Mutating a minibinder against a dienelactone hydrolase domain protein

The target was a dienelactone hydrolase domain-containing protein from the Terrabacteria group: MEASHVQAGPLNAYLARPVGGENLPAVIIIHEIFGLNDNIRDIARRFAREGYIALAVDLFSHGNKTLCMLRVTFDMIRNPLKSISMSDLDSSVKLLKEQPGVAPEQIGVIGFCMGGGYALAFAVHNQELRAASIFYGRTPGPLDSVKQACPVLGSYGEKDRYFSKQGRALQETMEKAGRPVDVKIYPNAGHSFFNDTRSSYNPEASADAWKRTLEWFRTYLPQKV

The starting binder was an 80-residue helical miniprotein: DDDDDDDDDDEEDFFREIFFEFLEYLLAQAQNSTDPKDVALYIKLYQLIEEFLSSDDFNEDTFFDFFDELLEILKDMSKR

The site centred on a target helix bearing hydrophobic Leu67, Met69, Leu70, Phe74 and Ile77 alongside Thr66, Arg71 and Arg78. A second patch comprised Arg161, Tyr162, Phe163 and Lys165. All structures and outcomes here came from a prediction model, and real binding may differ.

Each binder mutant was made from and compared with the reference, the best design up to that point.

1. Aspartate 6 to histidine was paired with leucine 45 to valine. Asp6 had formed a salt bridge with target Arg161, and Leu45 had grazed target Thr66. Predicted binding was essentially unchanged, and the reference stayed. His6 only brushed target Lys165 and Val45 made no lasting contact, suggesting that neither original interaction mattered much.

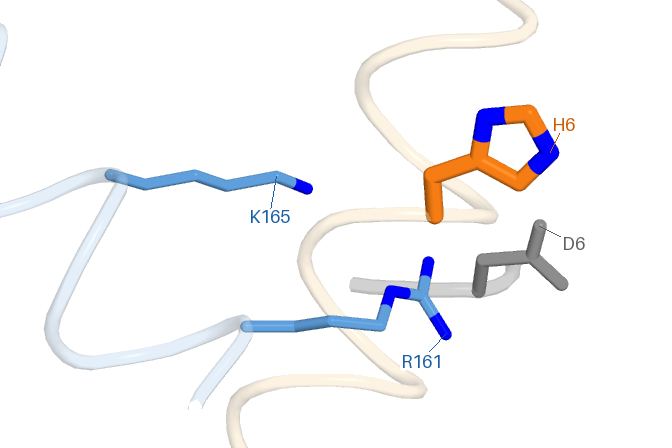
Aspartate 6 to histidine near target Arg161 and Lys165, with the old side chain gray, the new one orange and target residues blue. Throughout, dashed lines are the polar contacts of just the one model drawn; the description keeps to bonds found in a majority of the models.

2. In helix 3, phenylalanine 64 to leucine accompanied phenylalanine 67 to isoleucine. The rings had rested on target Ile77 and Phe74, respectively. This mutant was predicted to improve binding and became the reference. Both new side chains packed against target Arg78, and Ile67 also met Phe74. The pose shifted, moving binder Phe22 from target Met69 to Phe74 and letting binder Gln29 hydrogen-bond to target Thr66. Smaller hydrophobic side chains may have let the helices settle better.

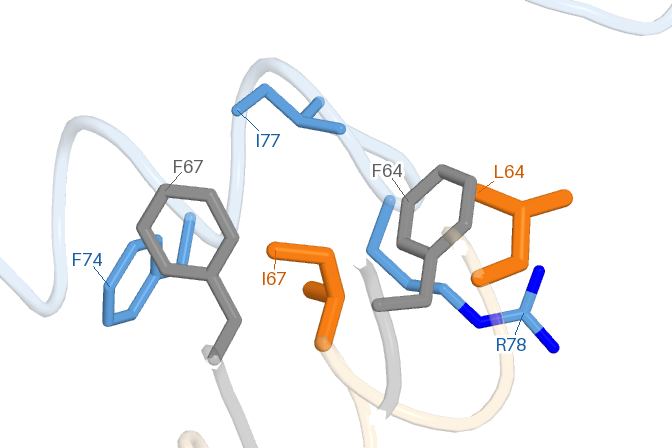
Phenylalanine 67 to isoleucine and phenylalanine 64 to leucine, with target Phe74, Ile77 and Arg78.

3. Helix 1 received glutamate 11 to phenylalanine and leucine 26 to glutamate. Glu11 had lain against target Tyr162, while Leu26 had just reached target Leu70. The pair was predicted to impair binding severely and was discarded. No reliable complex emerged. A charge beside a hydrophobic target residue could have been costly, as could the bulky new ring.

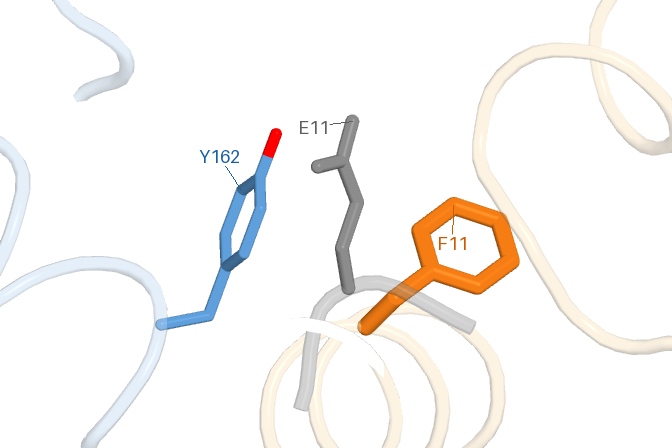
Glutamate 11 to phenylalanine, with target Tyr162.

4. Isoleucine 18 to phenylalanine came with leucine 26 to asparagine. Ile18 had lacked a stable target contact, and Leu26 had skimmed target Leu70. The mutations were predicted to impair binding greatly, so the reference stood. The binder could not be placed with confidence. Both polar replacements of Leu26 had now fared poorly, hinting at a hydrophobic role, though neither was tested alone.

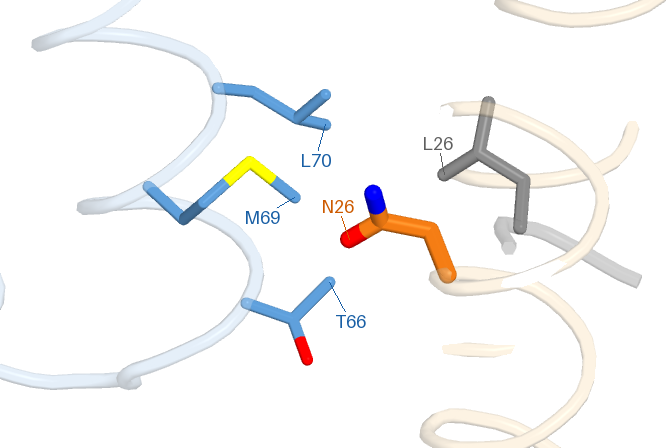
Leucine 26 to asparagine, overlaid on the reference pose, with target Thr66, Met69 and Leu70.

5. This mutant combined tyrosine 25 to methionine with aspartate 68 to proline. Tyr25 had hydrogen-bonded to target Thr66 and packed against it and Met69; Asp68 had formed a salt bridge with target Arg78. Predicted to impair binding heavily, the mutant was dropped. Its pose was uncertain. Proline was the likelier cause, since it removes the charge and lacks the backbone NH that a helix uses for hydrogen bonding.

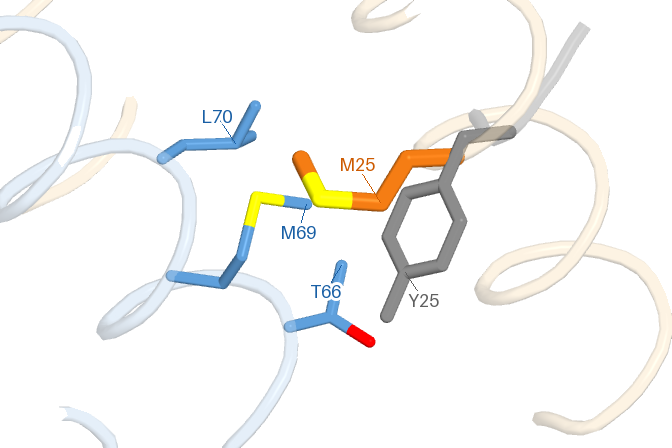
Tyrosine 25 to methionine, superposed on the reference pose, with target Thr66, Met69 and Leu70.

6. The mutations were aspartate 6 to glutamate, tyrosine 42 to leucine and leucine 74 to valine. Asp6 had paired with target Arg161. Tyr42 had hydrogen-bonded to target Asn64 and leaned on Thr66 and Leu67, while Leu74 had nestled among target Leu67, Leu70, Arg71 and Phe74. Together they were predicted to impair binding sharply and were not kept. No dependable pose resulted. Glutamate preserved the charge, so the lost hydroxyl or the shorter valine seemed more likely responsible.

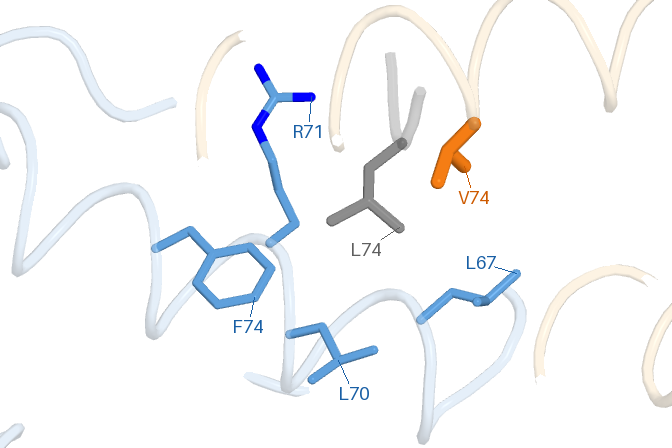
Leucine 74 to valine, laid onto the reference pose, with target Leu67, Leu70, Arg71 and Phe74.

7. Aspartate 7 to lysine was joined by aspartate 68 to tryptophan. The aspartates had made salt bridges with target Lys165 and Arg78, respectively. The reference remained, as this mutant was predicted to impair binding drastically. The model found no convincing placement. Both charge pairs were necessarily lost, and Lys7 may have repelled the target's lysine.

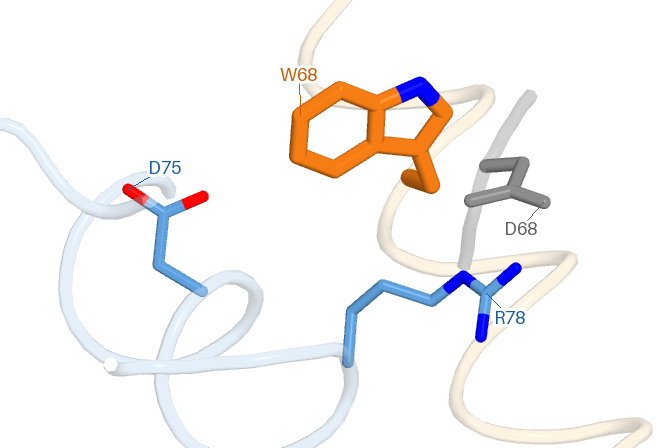
Aspartate 68 to tryptophan, overlaid on the reference pose, with target Asp75 and Arg78.

8. Leucine 41 to phenylalanine was tried with aspartate 68 to proline. Leu41, in helix 2, had touched target Leu67, and Asp68 had paired with target Arg78. These were predicted to impair binding severely and were set aside. The pose was again unreliable. Every mutant lacking Asp68 had behaved this way, suggesting that it mattered, although each carried another mutation.

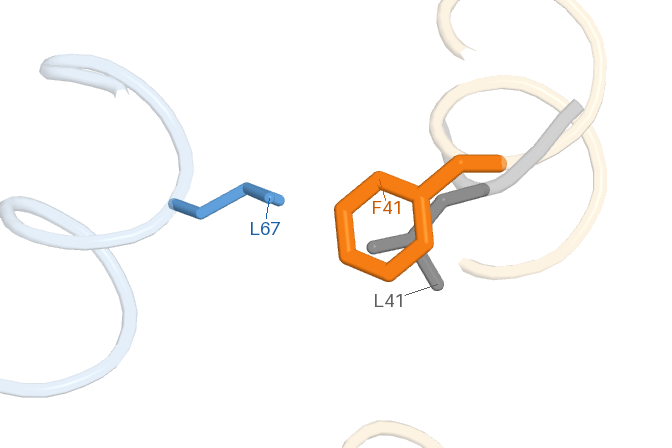
Leucine 41 to phenylalanine, superposed on the reference pose, with target Leu67.

9. In helix 1, tyrosine 25 to isoleucine accompanied glutamine 29 to glutamate. Both old residues had hydrogen-bonded to and packed against target Thr66, and Tyr25 had also covered target Met69. The result was predicted to improve binding greatly, making it the reference. Ile25 hardly reached either residue, while Glu29 retained the Thr66 contacts. Binder Asp10, Phe19 and Phe22 gained packing on target Tyr162, Phe74 and Met69, respectively, though Asp6 lost its salt bridge and binder Leu71 left target Arg71. Removing the ring may have seated the helix better, or the carboxylate may have been a stronger hydrogen-bond acceptor.

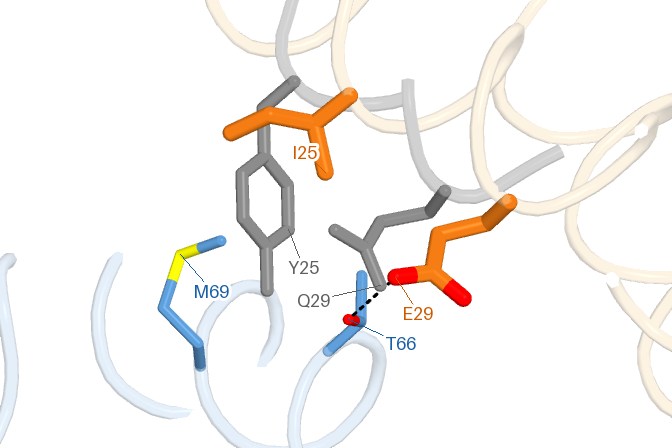
Tyrosine 25 to isoleucine and glutamine 29 to glutamate, with target Thr66 and Met69.

10. Glutamate 17 to phenylalanine was combined with leucine 71 to isoleucine. Glu17 had no persistent target contact; Leu71 had rested on target Phe74 and Arg78. The combination was predicted to impair binding and was not adopted. Phe17 stayed off the target, and Ile71 kept the old contacts while adding target Arg71. However, binder Lys75 approached that like-charged arginine, and binder Phe19 and Phe22 lost their newly gained packing. These indirect changes might have explained the decline.

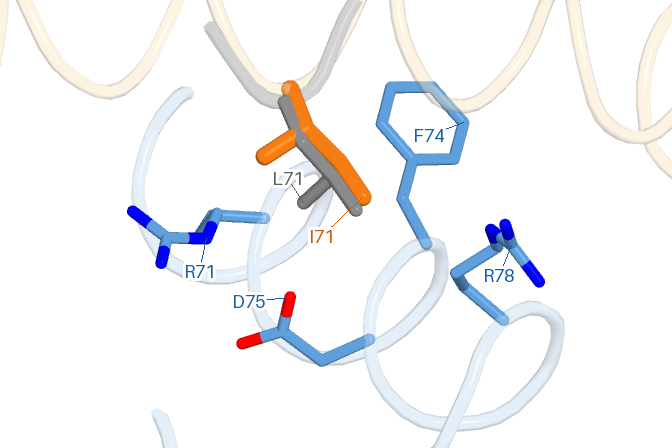
Leucine 71 to isoleucine, with target Arg71, Phe74, Asp75 and Arg78.

11. Helix 3 took leucine 70 to glutamine and leucine 74 to valine. Both leucines had touched target Phe74, and Leu74 also target Leu67, Leu70 and Arg71. This pair was predicted to impair binding substantially, leaving the reference in place. Gln70 still met Phe74, but Val74 only grazed Leu67 and Arg71. Binder Glu29 lost its hydrogen bond, and binder Ile67 and Asp68 no longer packed on target Arg78. Valine was probably too short to fill the leucine's space, consistent with mutant 6.

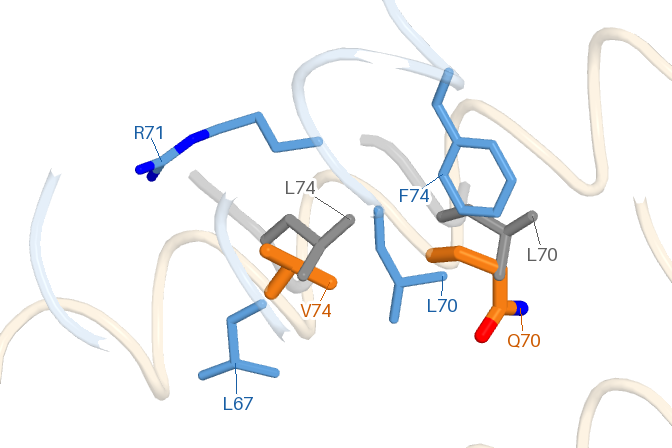
Leucine 74 to valine and leucine 70 to glutamine, with target Leu67, Leu70, Arg71 and Phe74.

12. This mutant carried glutamate 11 to methionine, glutamate 69 to lysine and serine 78 to leucine. Only Glu11 had steadily touched the target, at Tyr162. The set was predicted to improve binding and was carried forward as the reference. Met11 kept that contact, Lys69 made none, and Leu78 reached from its loop to target His62 and Arg71. Binder Phe14, Phe15 and Phe19 gained target His191, Tyr162 and Ile77, respectively. Extra nonpolar packing plausibly helped, though no mutation could be credited individually.

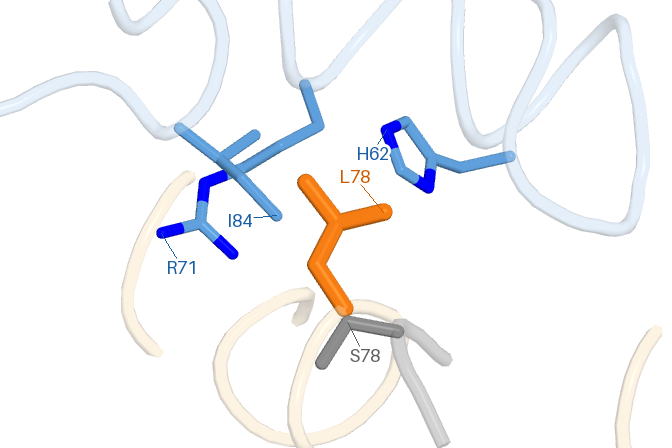
Serine 78 to leucine, with target His62, Arg71 and Ile84.

13. Aspartate 6 to glutamate came with leucine 71 to isoleucine and isoleucine 73 to valine. Asp6 had brushed target Lys165, Leu71 had packed on target Arg71, Phe74 and Arg78, and Ile73 had no regular target partner. Binding was predicted to stay about level, and the reference was retained. Ile71 matched the leucine's contacts, and Val73 added none. Glu6 formed a salt bridge with target Arg161, but, as in mutant 1, this pairing seemed to count for little.

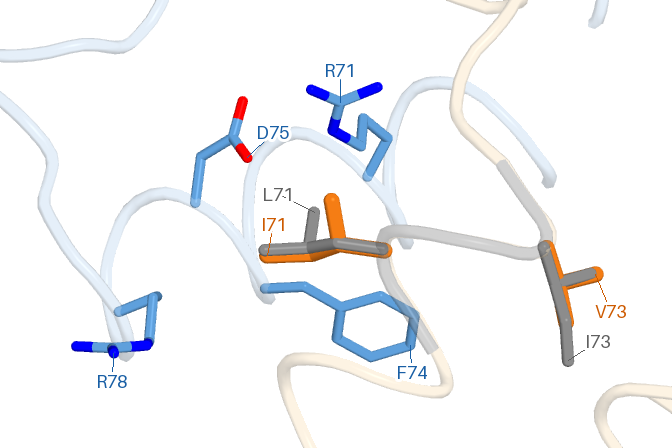
Leucine 71 to isoleucine and isoleucine 73 to valine, with target Arg71, Phe74, Asp75 and Arg78.

14. Glutamate 17 to phenylalanine and leucine 71 to isoleucine were repeated on the current reference. Glu17 had remained off the target, with Leu71 against target Arg71, Phe74 and Arg78. No appreciable change in binding was predicted, so the reference held. Both replacements mirrored the old contacts, and the indirect losses of mutant 10 did not recur. The pair's effect apparently depended on the surrounding sequence.

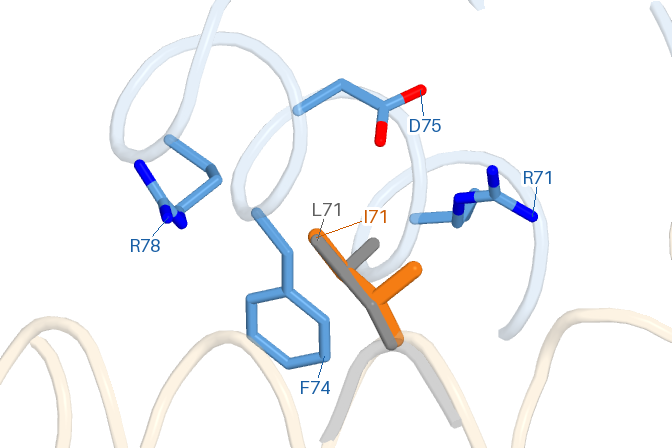
Leucine 71 to isoleucine, with target Arg71, Phe74, Asp75 and Arg78.

15. Glutamate 60 to asparagine was paired with leucine 70 to glutamine. Glu60 had made no consistent target contact, while Leu70 had lain against target Phe74. The mutant was predicted to impair binding and was passed over. Asn60 stayed clear of the target and Gln70 still touched Phe74, but binder Asp10 lost a salt bridge to target Lys165. A polar amide probably suited the aromatic ring less well than leucine did, as may also have happened in mutant 11.

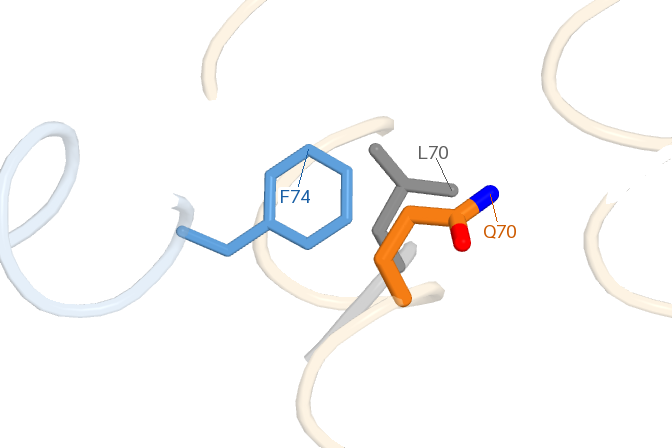
Leucine 70 to glutamine, with target Phe74.

The best design was mutant 12, which retained the mutations of mutants 2 and 9. It had a confidently modelled interface and was predicted to bind far better than the start: DDDDDDDDDDMEDFFREIFFEFLEILLAEAQNSTDPKDVALYIKLYQLIEEFLSSDDFNEDTFLDFIDKLLEILKDMLKR

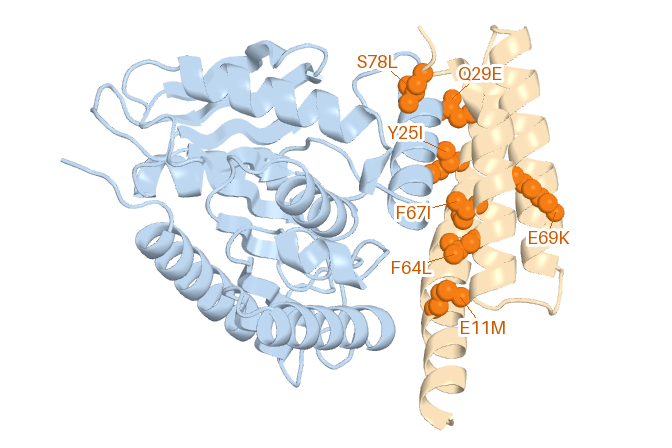
The final complex, with the target pale blue, the binder pale orange and side chains that differ from the start as orange spheres.

Because mutations always came in groups, preferences at single positions remained inferences. The predictions favored hydrophobic cover for target Leu67, Leu70, Phe74 and Ile77, supplied by binder Phe19, Phe22, Leu26, Leu41, Ile67, Leu70, Leu71 and Leu74. Binder Met11, Phe14 and Phe15 covered the patch around target Tyr162, and Leu78 extended the interface to target His62. Aliphatic residues at binder positions 25, 64 and 67 featured in mutants that outdid their aromatic predecessors.

Around this core, the predictions favored acidic residues at binder positions 7, 10 and 68, facing target Lys165, Arg161 and Arg78, and hydrogen bonds from binder Glu29 and Tyr42 to target Thr66 and Asn64. They argued against polar residues at binder positions 26 and 70, shortening Leu74, placing proline in helix 3, and giving up the charge of Asp7 or Asp68.